# A nanobody against a PRELI/MSF1 domain

The target was a PRELI/MSF1 domain-containing protein from Blastocladiales, of which the sequence used may cover only one domain. The binder was a nanobody (VHH) of 121 residues.

Target sequence: MKVFRHSTEFDAPWSDVTFAIFNKYPNPFAKHVLQSDVLARSVHGTTLTTTRVHRKSGSVPAWAANLVKVNPVVLILEDSSVDCAARRMVTRTRNLDHRRMLYVEEVQEITPHPTNPNATVVTTTAHISSDLGWGLTGRLERFGVSRFADNLQRSRMGMLHVLASVREKVKAAKGSATGAAVPAPSAP

Starting nanobody: QVQLQESGGGLVQAGGSLRLSCAASGTNFSINIAGWYRQAPGKEREFVAAILPDGSTKYADSVKGRFTISRDNAKNTVYLQMNSLKPEDTAVYYCAVLEFSAFDGDGTDYWGQGTQVTVSS

Predicted complex (target, then binder):
Amino acid sequence: MKVFRHSTEFDAPWSDVTFAIFNKYPNPFAKHVLQSDVLARSVHGTTLTTTRVHRKSGSVPAWAANLVKVNPVVLILEDSSVDCAARRMVTRTRNLDHRRMLYVEEVQEITPHPTNPNATVVTTTAHISSDLGWGLTGRLERFGVSRFADNLQRSRMGMLHVLASVREKVKAAKGSATGAAVPAPSAP
Amino acid sequence: QVQLQESGGGLVQAGGSLRLSCAASGTNFSINIAGWYRQAPGKEREFVAAILPDGSTKYADSVKGRFTISRDNAKNTVYLQMNSLKPEDTAVYYCAVLEFSAFDGDGTDYWGQGTQVTVSS
């Protein structure tokens, strides 16, 4: 088992970032995410808990498709909690398919920047493990860390795209108001 | 950064043998599908041979019994032993690798620059 840890920031308030996470798909950096479904949602006090499943299309170049059997759909399970009073969001994401080859469990914590209210900190911890035998476990886990790091960079590009879209929606709402209140973008 | 470097191409008379090598950096052949493809002038790129992570192999019908793909995991290198070469085997030979990511379902392919094999009659 290998552990990956990374911290990054978004130049957007916590409420915008949490909203963008629930509205992340579709976006041009995640075209193979076909569907996102809410399986469960509940509210306890100031905390919203959500379980989602994401359905991704496996993509294999044509030259390789005939060489292997590839599951065309990969299910990703996501649990999240949003505490609006504490301004803290936590997500836990894991693949449901191909777990013996490579299992990735990602935990993200999303909090306001400690000194800048217009910025948000995202801390990512991933546990990457393989249950394949003999000599492959270490190589697969090292590959998994590298691939996860690349995916995290693409995920950031998707978030920036979504955040720009959120800003355009807020700007359009203000432009249409004749002295009306600005819509609140928070809440799933 | 994945890089593939082919070597071992050249000019050989019909009936001769060559051994192609493909060394990889930034990826591991032991956990990925690796293969050889070739392209003759004016033709489309065609499959030659592949080796899977479990060690199983596949060959085009045109090369079965003459060509052997193998892998050395310690050197991170894939080989194509080409025996009983024919003029119709003349082509640029390309090494390819597929990195399949089990947790996100995506495959990414990488290709070498190719090595020329010329079989004179």

The site combined a helical face bearing the target's Arg139, Leu140, Phe143 and Arg147 with a largely hydrophobic stretch from Val60 to Val68. The loop and strand around the target's His98 and Val104 also contributed. Residues are numbered sequentially along each chain, without an antibody numbering scheme.

All structures and binding outcomes described here were computed, and none was measured. In each round, mutations were made on the best design so far, the incumbent, and the variant was compared with it.

## The three CDRs

Round 1 combined L52Y in CDR2 with G105L in CDR3, a pair best thought of as a large downgrade to predicted binding. The binder's Leu52 had only grazed the target's Leu67, and its Gly105 had lain loosely beside the target's Gly58, Ser59 and Val74. Both mutations added bulk, and the second also removed the backbone freedom of glycine. The variant could not be placed reliably on the target, and the round did not separate the two effects.

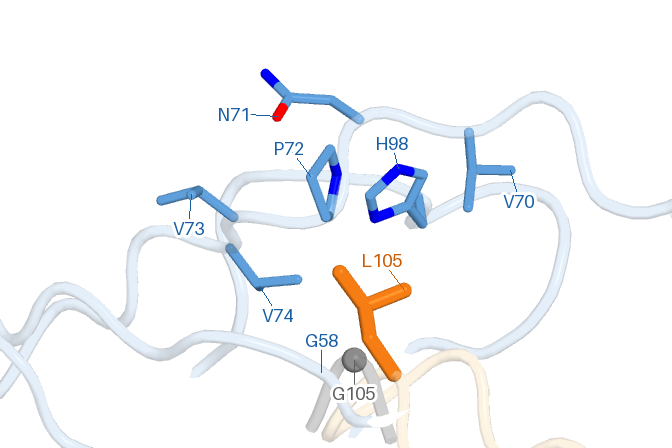
G105L is shown near the target's Gly58, Pro72 and Val74, with the old side chain in gray, the new one in orange and target residues in blue. Dashes in these pictures mark polar contacts in a single prediction; only those that persist from model to model count as bonds in the text.

In round 2, N28I in CDR1 was predicted to be detrimental to binding relative to the incumbent. The binder's Asn28 had made only slight contact with the target's Arg139. Isoleucine might have been expected to suit the hydrophobic helix surface nearby, but no dependable pose emerged, and the contacts did not explain the loss.

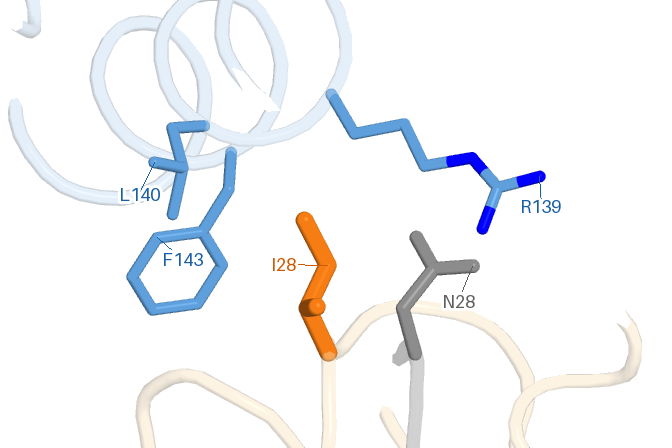
N28I is shown beside the target's Arg139, Leu140 and Phe143.

Round 3 tested A102V in CDR3, and with it the modelled complex appeared less stable than the incumbent's. The binder's Ala102 had rested against the target's His98 and Met101. Valine added two methyl groups close to the backbone, but the variant's placement was too uncertain to show what they did.

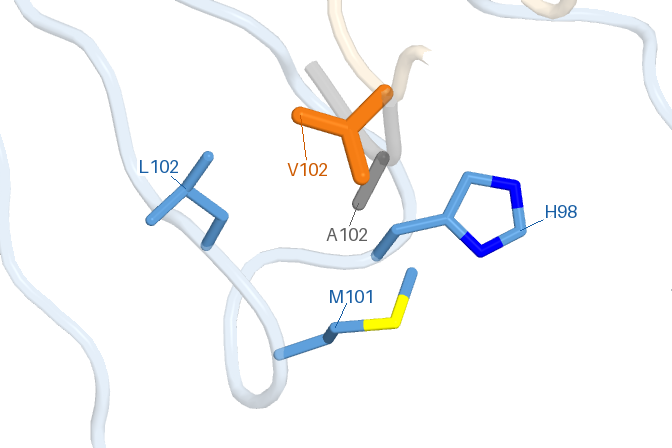
A102V is shown with the target's His98, Met101 and Leu102.

Round 4 evaluated N28I/A102V together, and the result was a tighter predicted binder than the incumbent. The binder's Ile28 now lay against the target's Arg139, Leu140 and Phe143, while its Val102 met the target's Leu102 in place of alanine's former partners.

The surrounding contacts shifted too. The binder's Ile31 exchanged the target's Arg139 for Met101, and backbone hydrogen bonds formed from the binder's Gly26 and Ala74 to the target's Arg147 and Arg139, respectively. The binder's Leu98 and Phe100 lost touch with the target's Ala64 and Val70. Since each mutation had been unfavorable alone, the gain belonged to the pair, perhaps because the two branched side chains supported a slightly different seating. The double mutant became the incumbent.

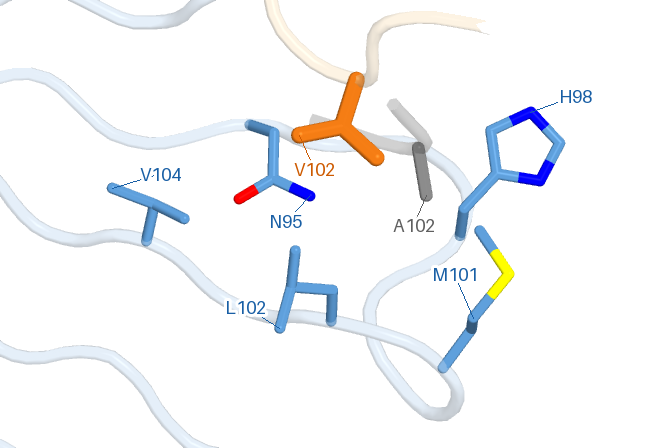
A102V is shown among the target's Asn95, His98, Met101, Leu102 and Val104.

## Around the target's Trp63, Leu67 and helical face

Binding-wise, the D109W variant of round 5 was predicted to be severely impaired. The binder's Asp109, in CDR3, had touched the target's Pro61 and Trp63 and hydrogen-bonded to the latter. Tryptophan lacks the carboxylate that can accept such a bond, and it probably crowded a spot where the binder's Tyr37, Leu98 and Trp111 already surrounded the target's indole ring. No credible complex was obtained.

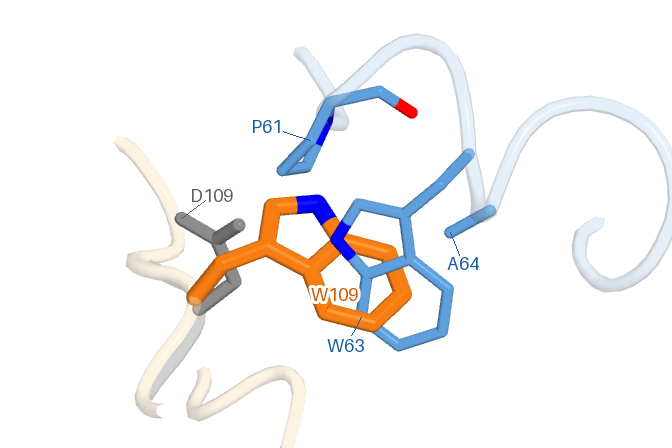
D109W, laid onto the earlier design's pose, is shown beside the target's Pro61, Trp63 and Ala64.

Round 6 introduced I31P/A50E, which amounted to a steep downgrade in computed binding. In CDR1, Ile31 had nestled against the target's Met101, Leu140 and Phe143, and in CDR2, Ala50 had touched the target's Leu67. Proline restricts the backbone and has less hydrophobic reach, while glutamate would bring a charge against a leucine. Either could have accounted for the loss of a well-defined pose.

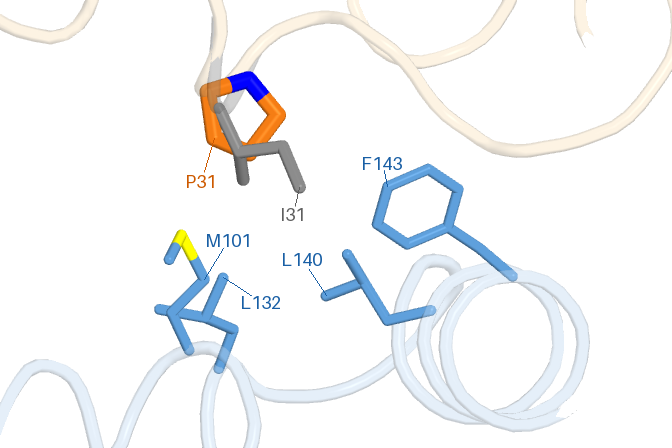
I31P, laid onto the earlier design's pose, is shown with the target's Met101, Leu132, Leu140 and Phe143.

## The central residues of CDR3

In round 7, F100Y/F103R was judged likely to be highly detrimental to binding. The binder's Phe100 had contacted the target's Val60 and Pro72. Its Phe103 had sat among the target's Val104, Arg147, Phe148 and Asn151, with a backbone hydrogen bond to Lys56.

Both mutations put polar groups into largely nonpolar surroundings, and the arginine would also have faced positive charge on the target. Burying such groups without partners is costly, which may be why the variant found no reliable position, though neither mutation could be singled out.

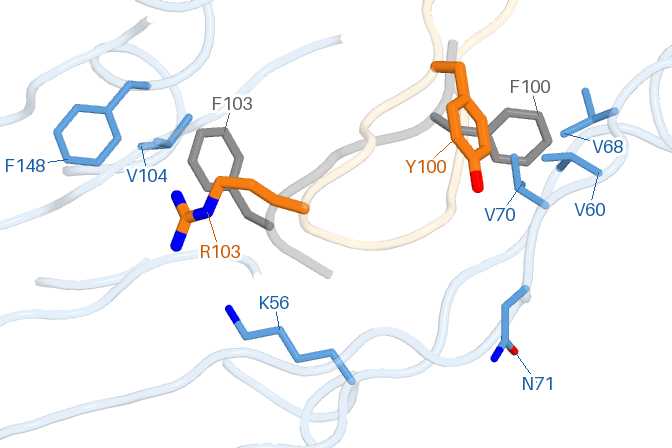
F100Y/F103R is shown with the target's Lys56, Val60, Val68, Val104 and Phe148.

Carrying D104Y, the complex of round 8 appeared less stable in the prediction than the incumbent's. The binder's Asp104 had lain against the target's Lys56 and made a backbone-to-backbone hydrogen bond with Gly58. Tyrosine instead leaned on the target's His32 and Arg147, and the bond to Gly58 passed to the binder's Gly105.

The binder's Val102 also lost the target's Leu102, and its Asp106 lost a hydrogen bond to the target's Ser59 backbone. The ring thus seemed to disturb its neighbors while removing a negative charge suited to this basic patch.

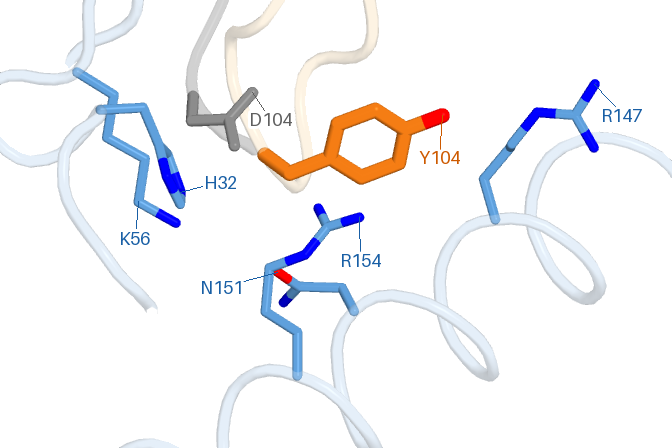
D104Y is shown with the target's His32, Lys56, Arg147, Asn151 and Arg154.

## CDR2 and the target's Leu67

Round 9 evaluated L52Y on its own, giving a binder predicted to hold the target more tightly than the incumbent did. Where leucine had barely reached the target's Leu67, tyrosine made a hydrogen bond to that residue's backbone. The longer, hydroxyl-tipped side chain apparently more than repaid the lost contact between the binder's Lys58 and the same leucine.

L52Y was carried forward. The result also cast suspicion on G105L in round 1, although the background had changed since then.

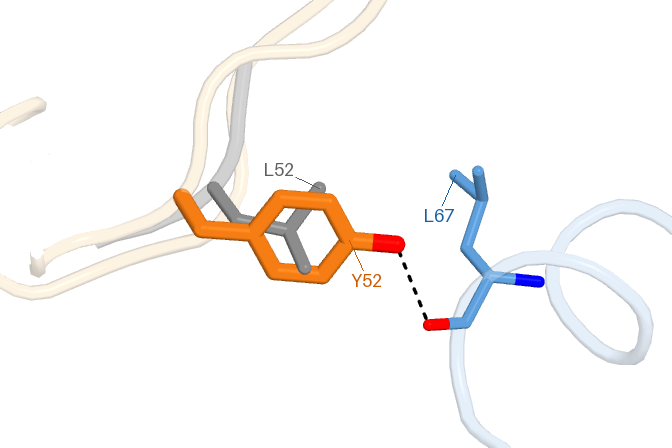
L52Y is shown beside the target's Leu67.

## CDR3 and the target's loops

Binding-wise, the G107W variant of round 10 was computed to be improved. The binder's Gly107 had offered only a backbone hydrogen bond to the target's Ser59. Tryptophan spread across the target's Gly58, Ser59, Val60, Pro61, Val68 and Pro72, and hydrogen-bonded to Asn71. A broad ring with one hydrogen-bond donor seemed well matched to this mostly nonpolar surface.

The rest of CDR3 adjusted. Phe100 traded the target's Val60 for Val74, Val102 gained the target's His98, and Phe103 left the target's Arg147 and Asn151 while gaining Thr93. This variant became the incumbent.

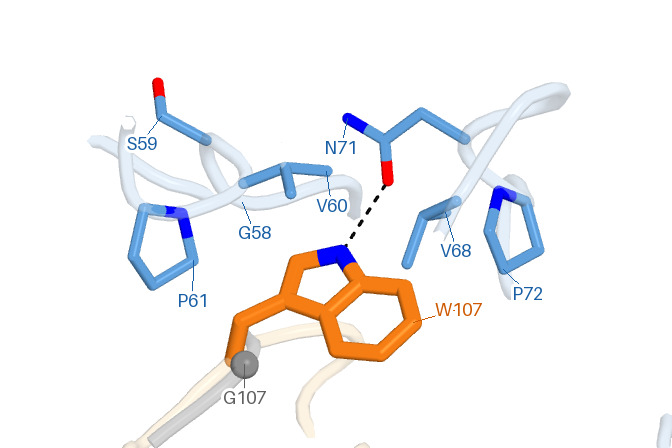
G107W is shown with the target's Gly58 through Pro61, Val68, Asn71 and Pro72.

Round 11 paired F100Y with the reversion W107G, a major downgrade to predicted binding. The mutations removed the tryptophan's broad contact and added a hydroxyl to a ring that had rested on the target's Pro72 and Val74. No trustworthy pose remained.

The reversion was unlikely to be the whole explanation. This variant differed from the round 9 design only by F100Y, and that design had docked with glycine at position 107. The comparison suggested that the hydroxyl was poorly tolerated, consistent with round 7.

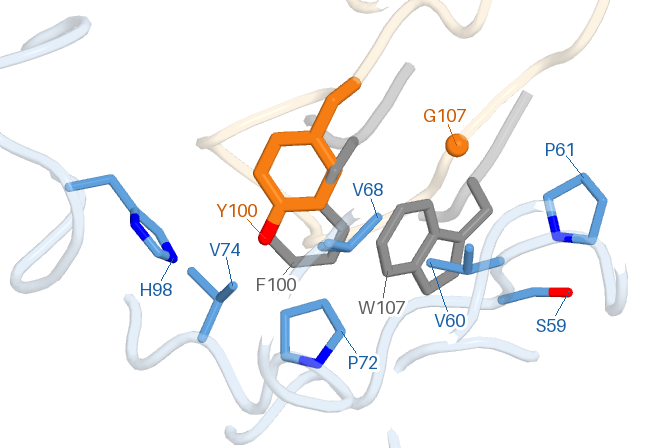
F100Y/W107G is shown with the target's Ser59, Val60, Pro61, Val68, Pro72 and Val74.

In round 12, G105P was predicted to be detrimental relative to the incumbent. The binder's Gly105 had shared a backbone hydrogen bond with the target's Gly58. Proline, which has no amide hydrogen and little freedom to turn, lost that bond and pressed against the target's His32, Lys56 and Ser57.

The binder's Phe103 shifted from the target's Thr93 and Arg94 toward Leu102 and Gly144. Its Leu98 regained the target's Ala64, but framework Tyr37 lost its hydrogen bond to the Trp63 backbone. The new contacts apparently did not compensate for a reshaped loop.

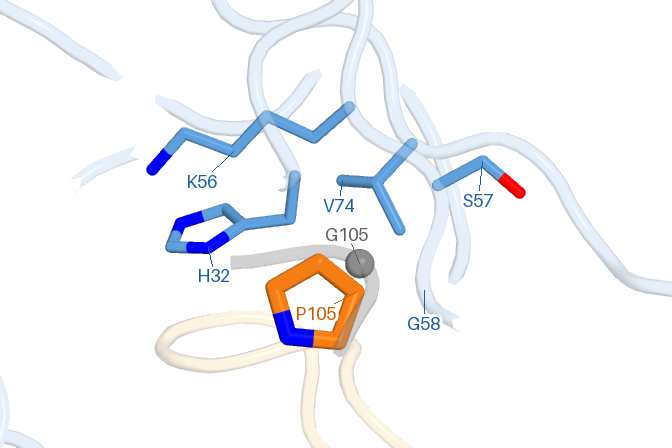
G105P is shown with the target's His32, Lys56, Ser57, Gly58 and Val74.

With G105L/W107F in round 13, the modelled complex appeared far less stable than the incumbent's. Leucine replaced the glycine bonded to the target's Gly58, while phenylalanine offered a smaller ring than tryptophan and no side-chain donor for the target's Asn71. The binder could not be positioned with confidence. The two effects were inseparable, but every variant that replaced Gly105 had fared worse, suggesting that the turn depended on glycine.

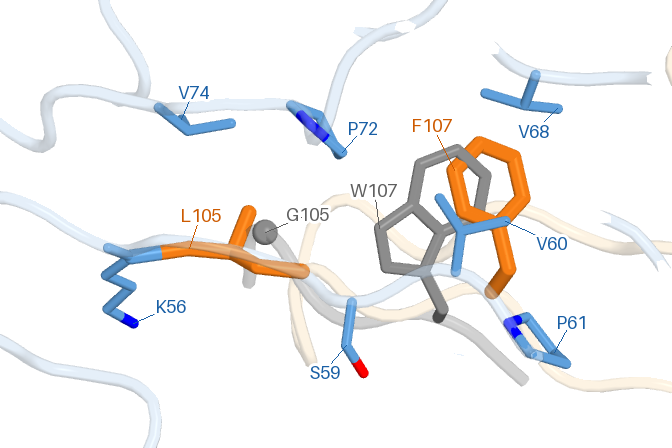
G105L/W107F is shown with the target's Lys56, Ser59, Val60, Pro61, Val68 and Pro72.

## CDR3 between helix and strands

Round 14 evaluated D106Y, and the variant was predicted to bind about as tightly as the incumbent. The binder's Asp106 had touched the target's His32. Tyrosine kept that contact, reached the target's Arg154, and both contacted and hydrogen-bonded to Asn151. Meanwhile the binder's Trp107 lost the target's Gly58 and Ser59, so gains and losses may have cancelled. Aspartate was retained.

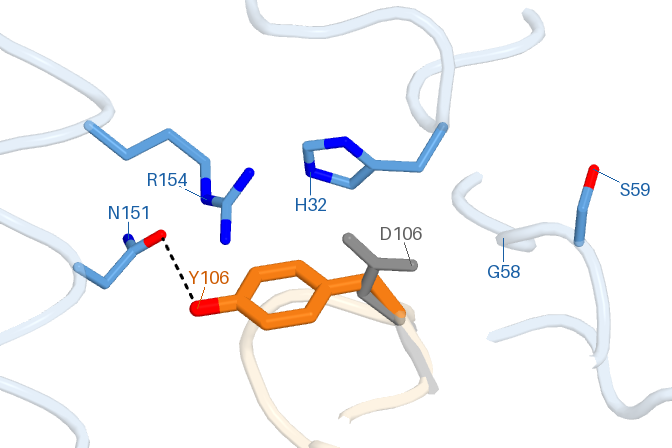
D106Y is shown with the target's His32, Gly58, Ser59, Asn151 and Arg154.

Binding-wise, the F103I variant of round 15 was essentially unchanged in the prediction. The binder's Phe103 had lain against the target's Thr93, Arg94, Asn95 and Val104. Isoleucine kept Val104 but otherwise faced the target's Gly144, Arg147, Phe148 and Asn151.

Next door, the binder's Asp104 exchanged its hydrogen bond to the target's Asn151 for one to His32 and a salt bridge with Arg154. The pocket seemed to offer more than one comparable fit, and the incumbent stayed.

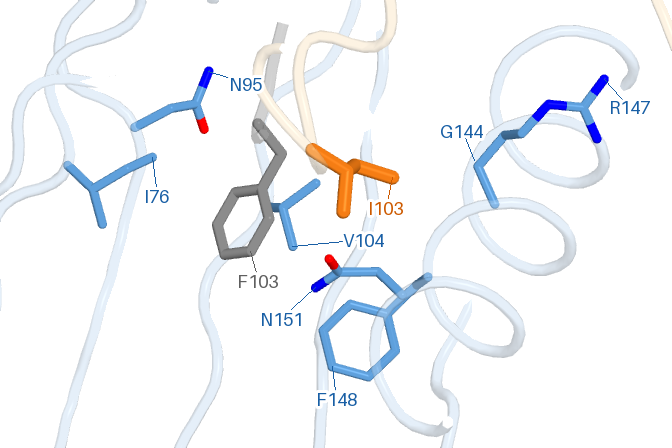
F103I is shown with the target's Val104, Gly144, Arg147, Phe148 and Asn151.

Round 16 tried F103L, best regarded as neutral for predicted binding. Leucine preserved phenylalanine's contacts with the target's Asn95 and Val104, gave up Thr93 and Arg94, and added Phe148 and a backbone hydrogen bond to Lys56. The binder's Asp104 moved from the target's Asn151 toward His32, its Phe100 gained the target's His98, and its Trp107 lost the target's Gly58. As with isoleucine, a hydrophobic side chain appeared sufficient without an aromatic ring. The mutation was not kept.

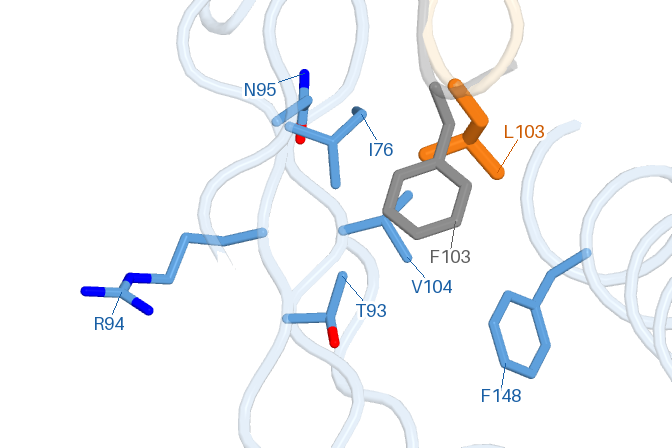
F103L is shown with the target's Ile76, Thr93, Arg94, Asn95, Val104 and Phe148.

## The resulting interface

The best design was that of round 10, carrying N28I/L52Y/A102V/G107W. It was predicted to bind far better than the starting nanobody, although confidence in its modelled interface was only moderate.

Final nanobody: QVQLQESGGGLVQAGGSLRLSCAASGTIFSINIAGWYRQAPGKEREFVAAIYPDGSTKYADSVKGRFTISRDNAKNTVYLQMNSLKPEDTAVYYCAVLEFSVFDGDWTDYWGQGTQVTVSS

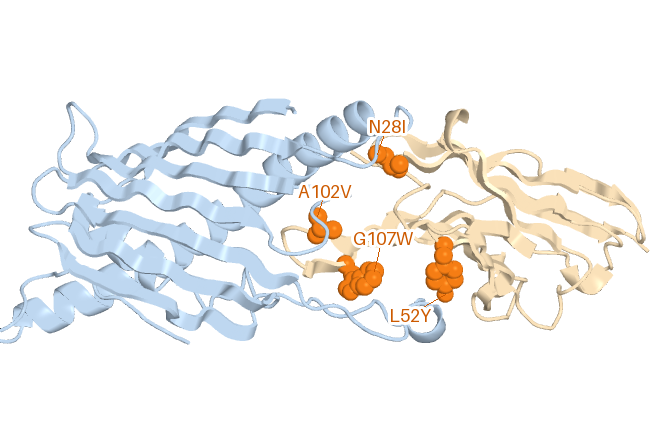
The whole final complex is shown with the target in pale blue, the binder in pale orange and the side chains that differ from the start as orange spheres.

The predictions favored hydrophobic coverage anchored by well-placed hydrogen bonds. The binder's Ile28 and Ile31 covered the target's Leu140 and Phe143, with Ile28 helping only when paired with Val102. Tyrosine at binder position 52 reached the target's Leu67 backbone, and tryptophan at 107 covered the target's loops around Val60 and Pro72. The binder's Tyr37, Leu98, Asp109 and Trp111 enclosed the target's Trp63.

Within CDR3, the models favored phenylalanine over tyrosine at 100, aspartate at 104 beside the target's Lys56, and glycine at 105. Position 103 accepted phenylalanine, isoleucine or leucine, and 106 accepted aspartate or tyrosine. They argued against bulky rings at 104 and 109 and against proline at 105. Proline at 31, glutamate at 50, arginine at 103, leucine at 105 and phenylalanine at 107 also warranted caution, although each appeared only in an unfavorable pair.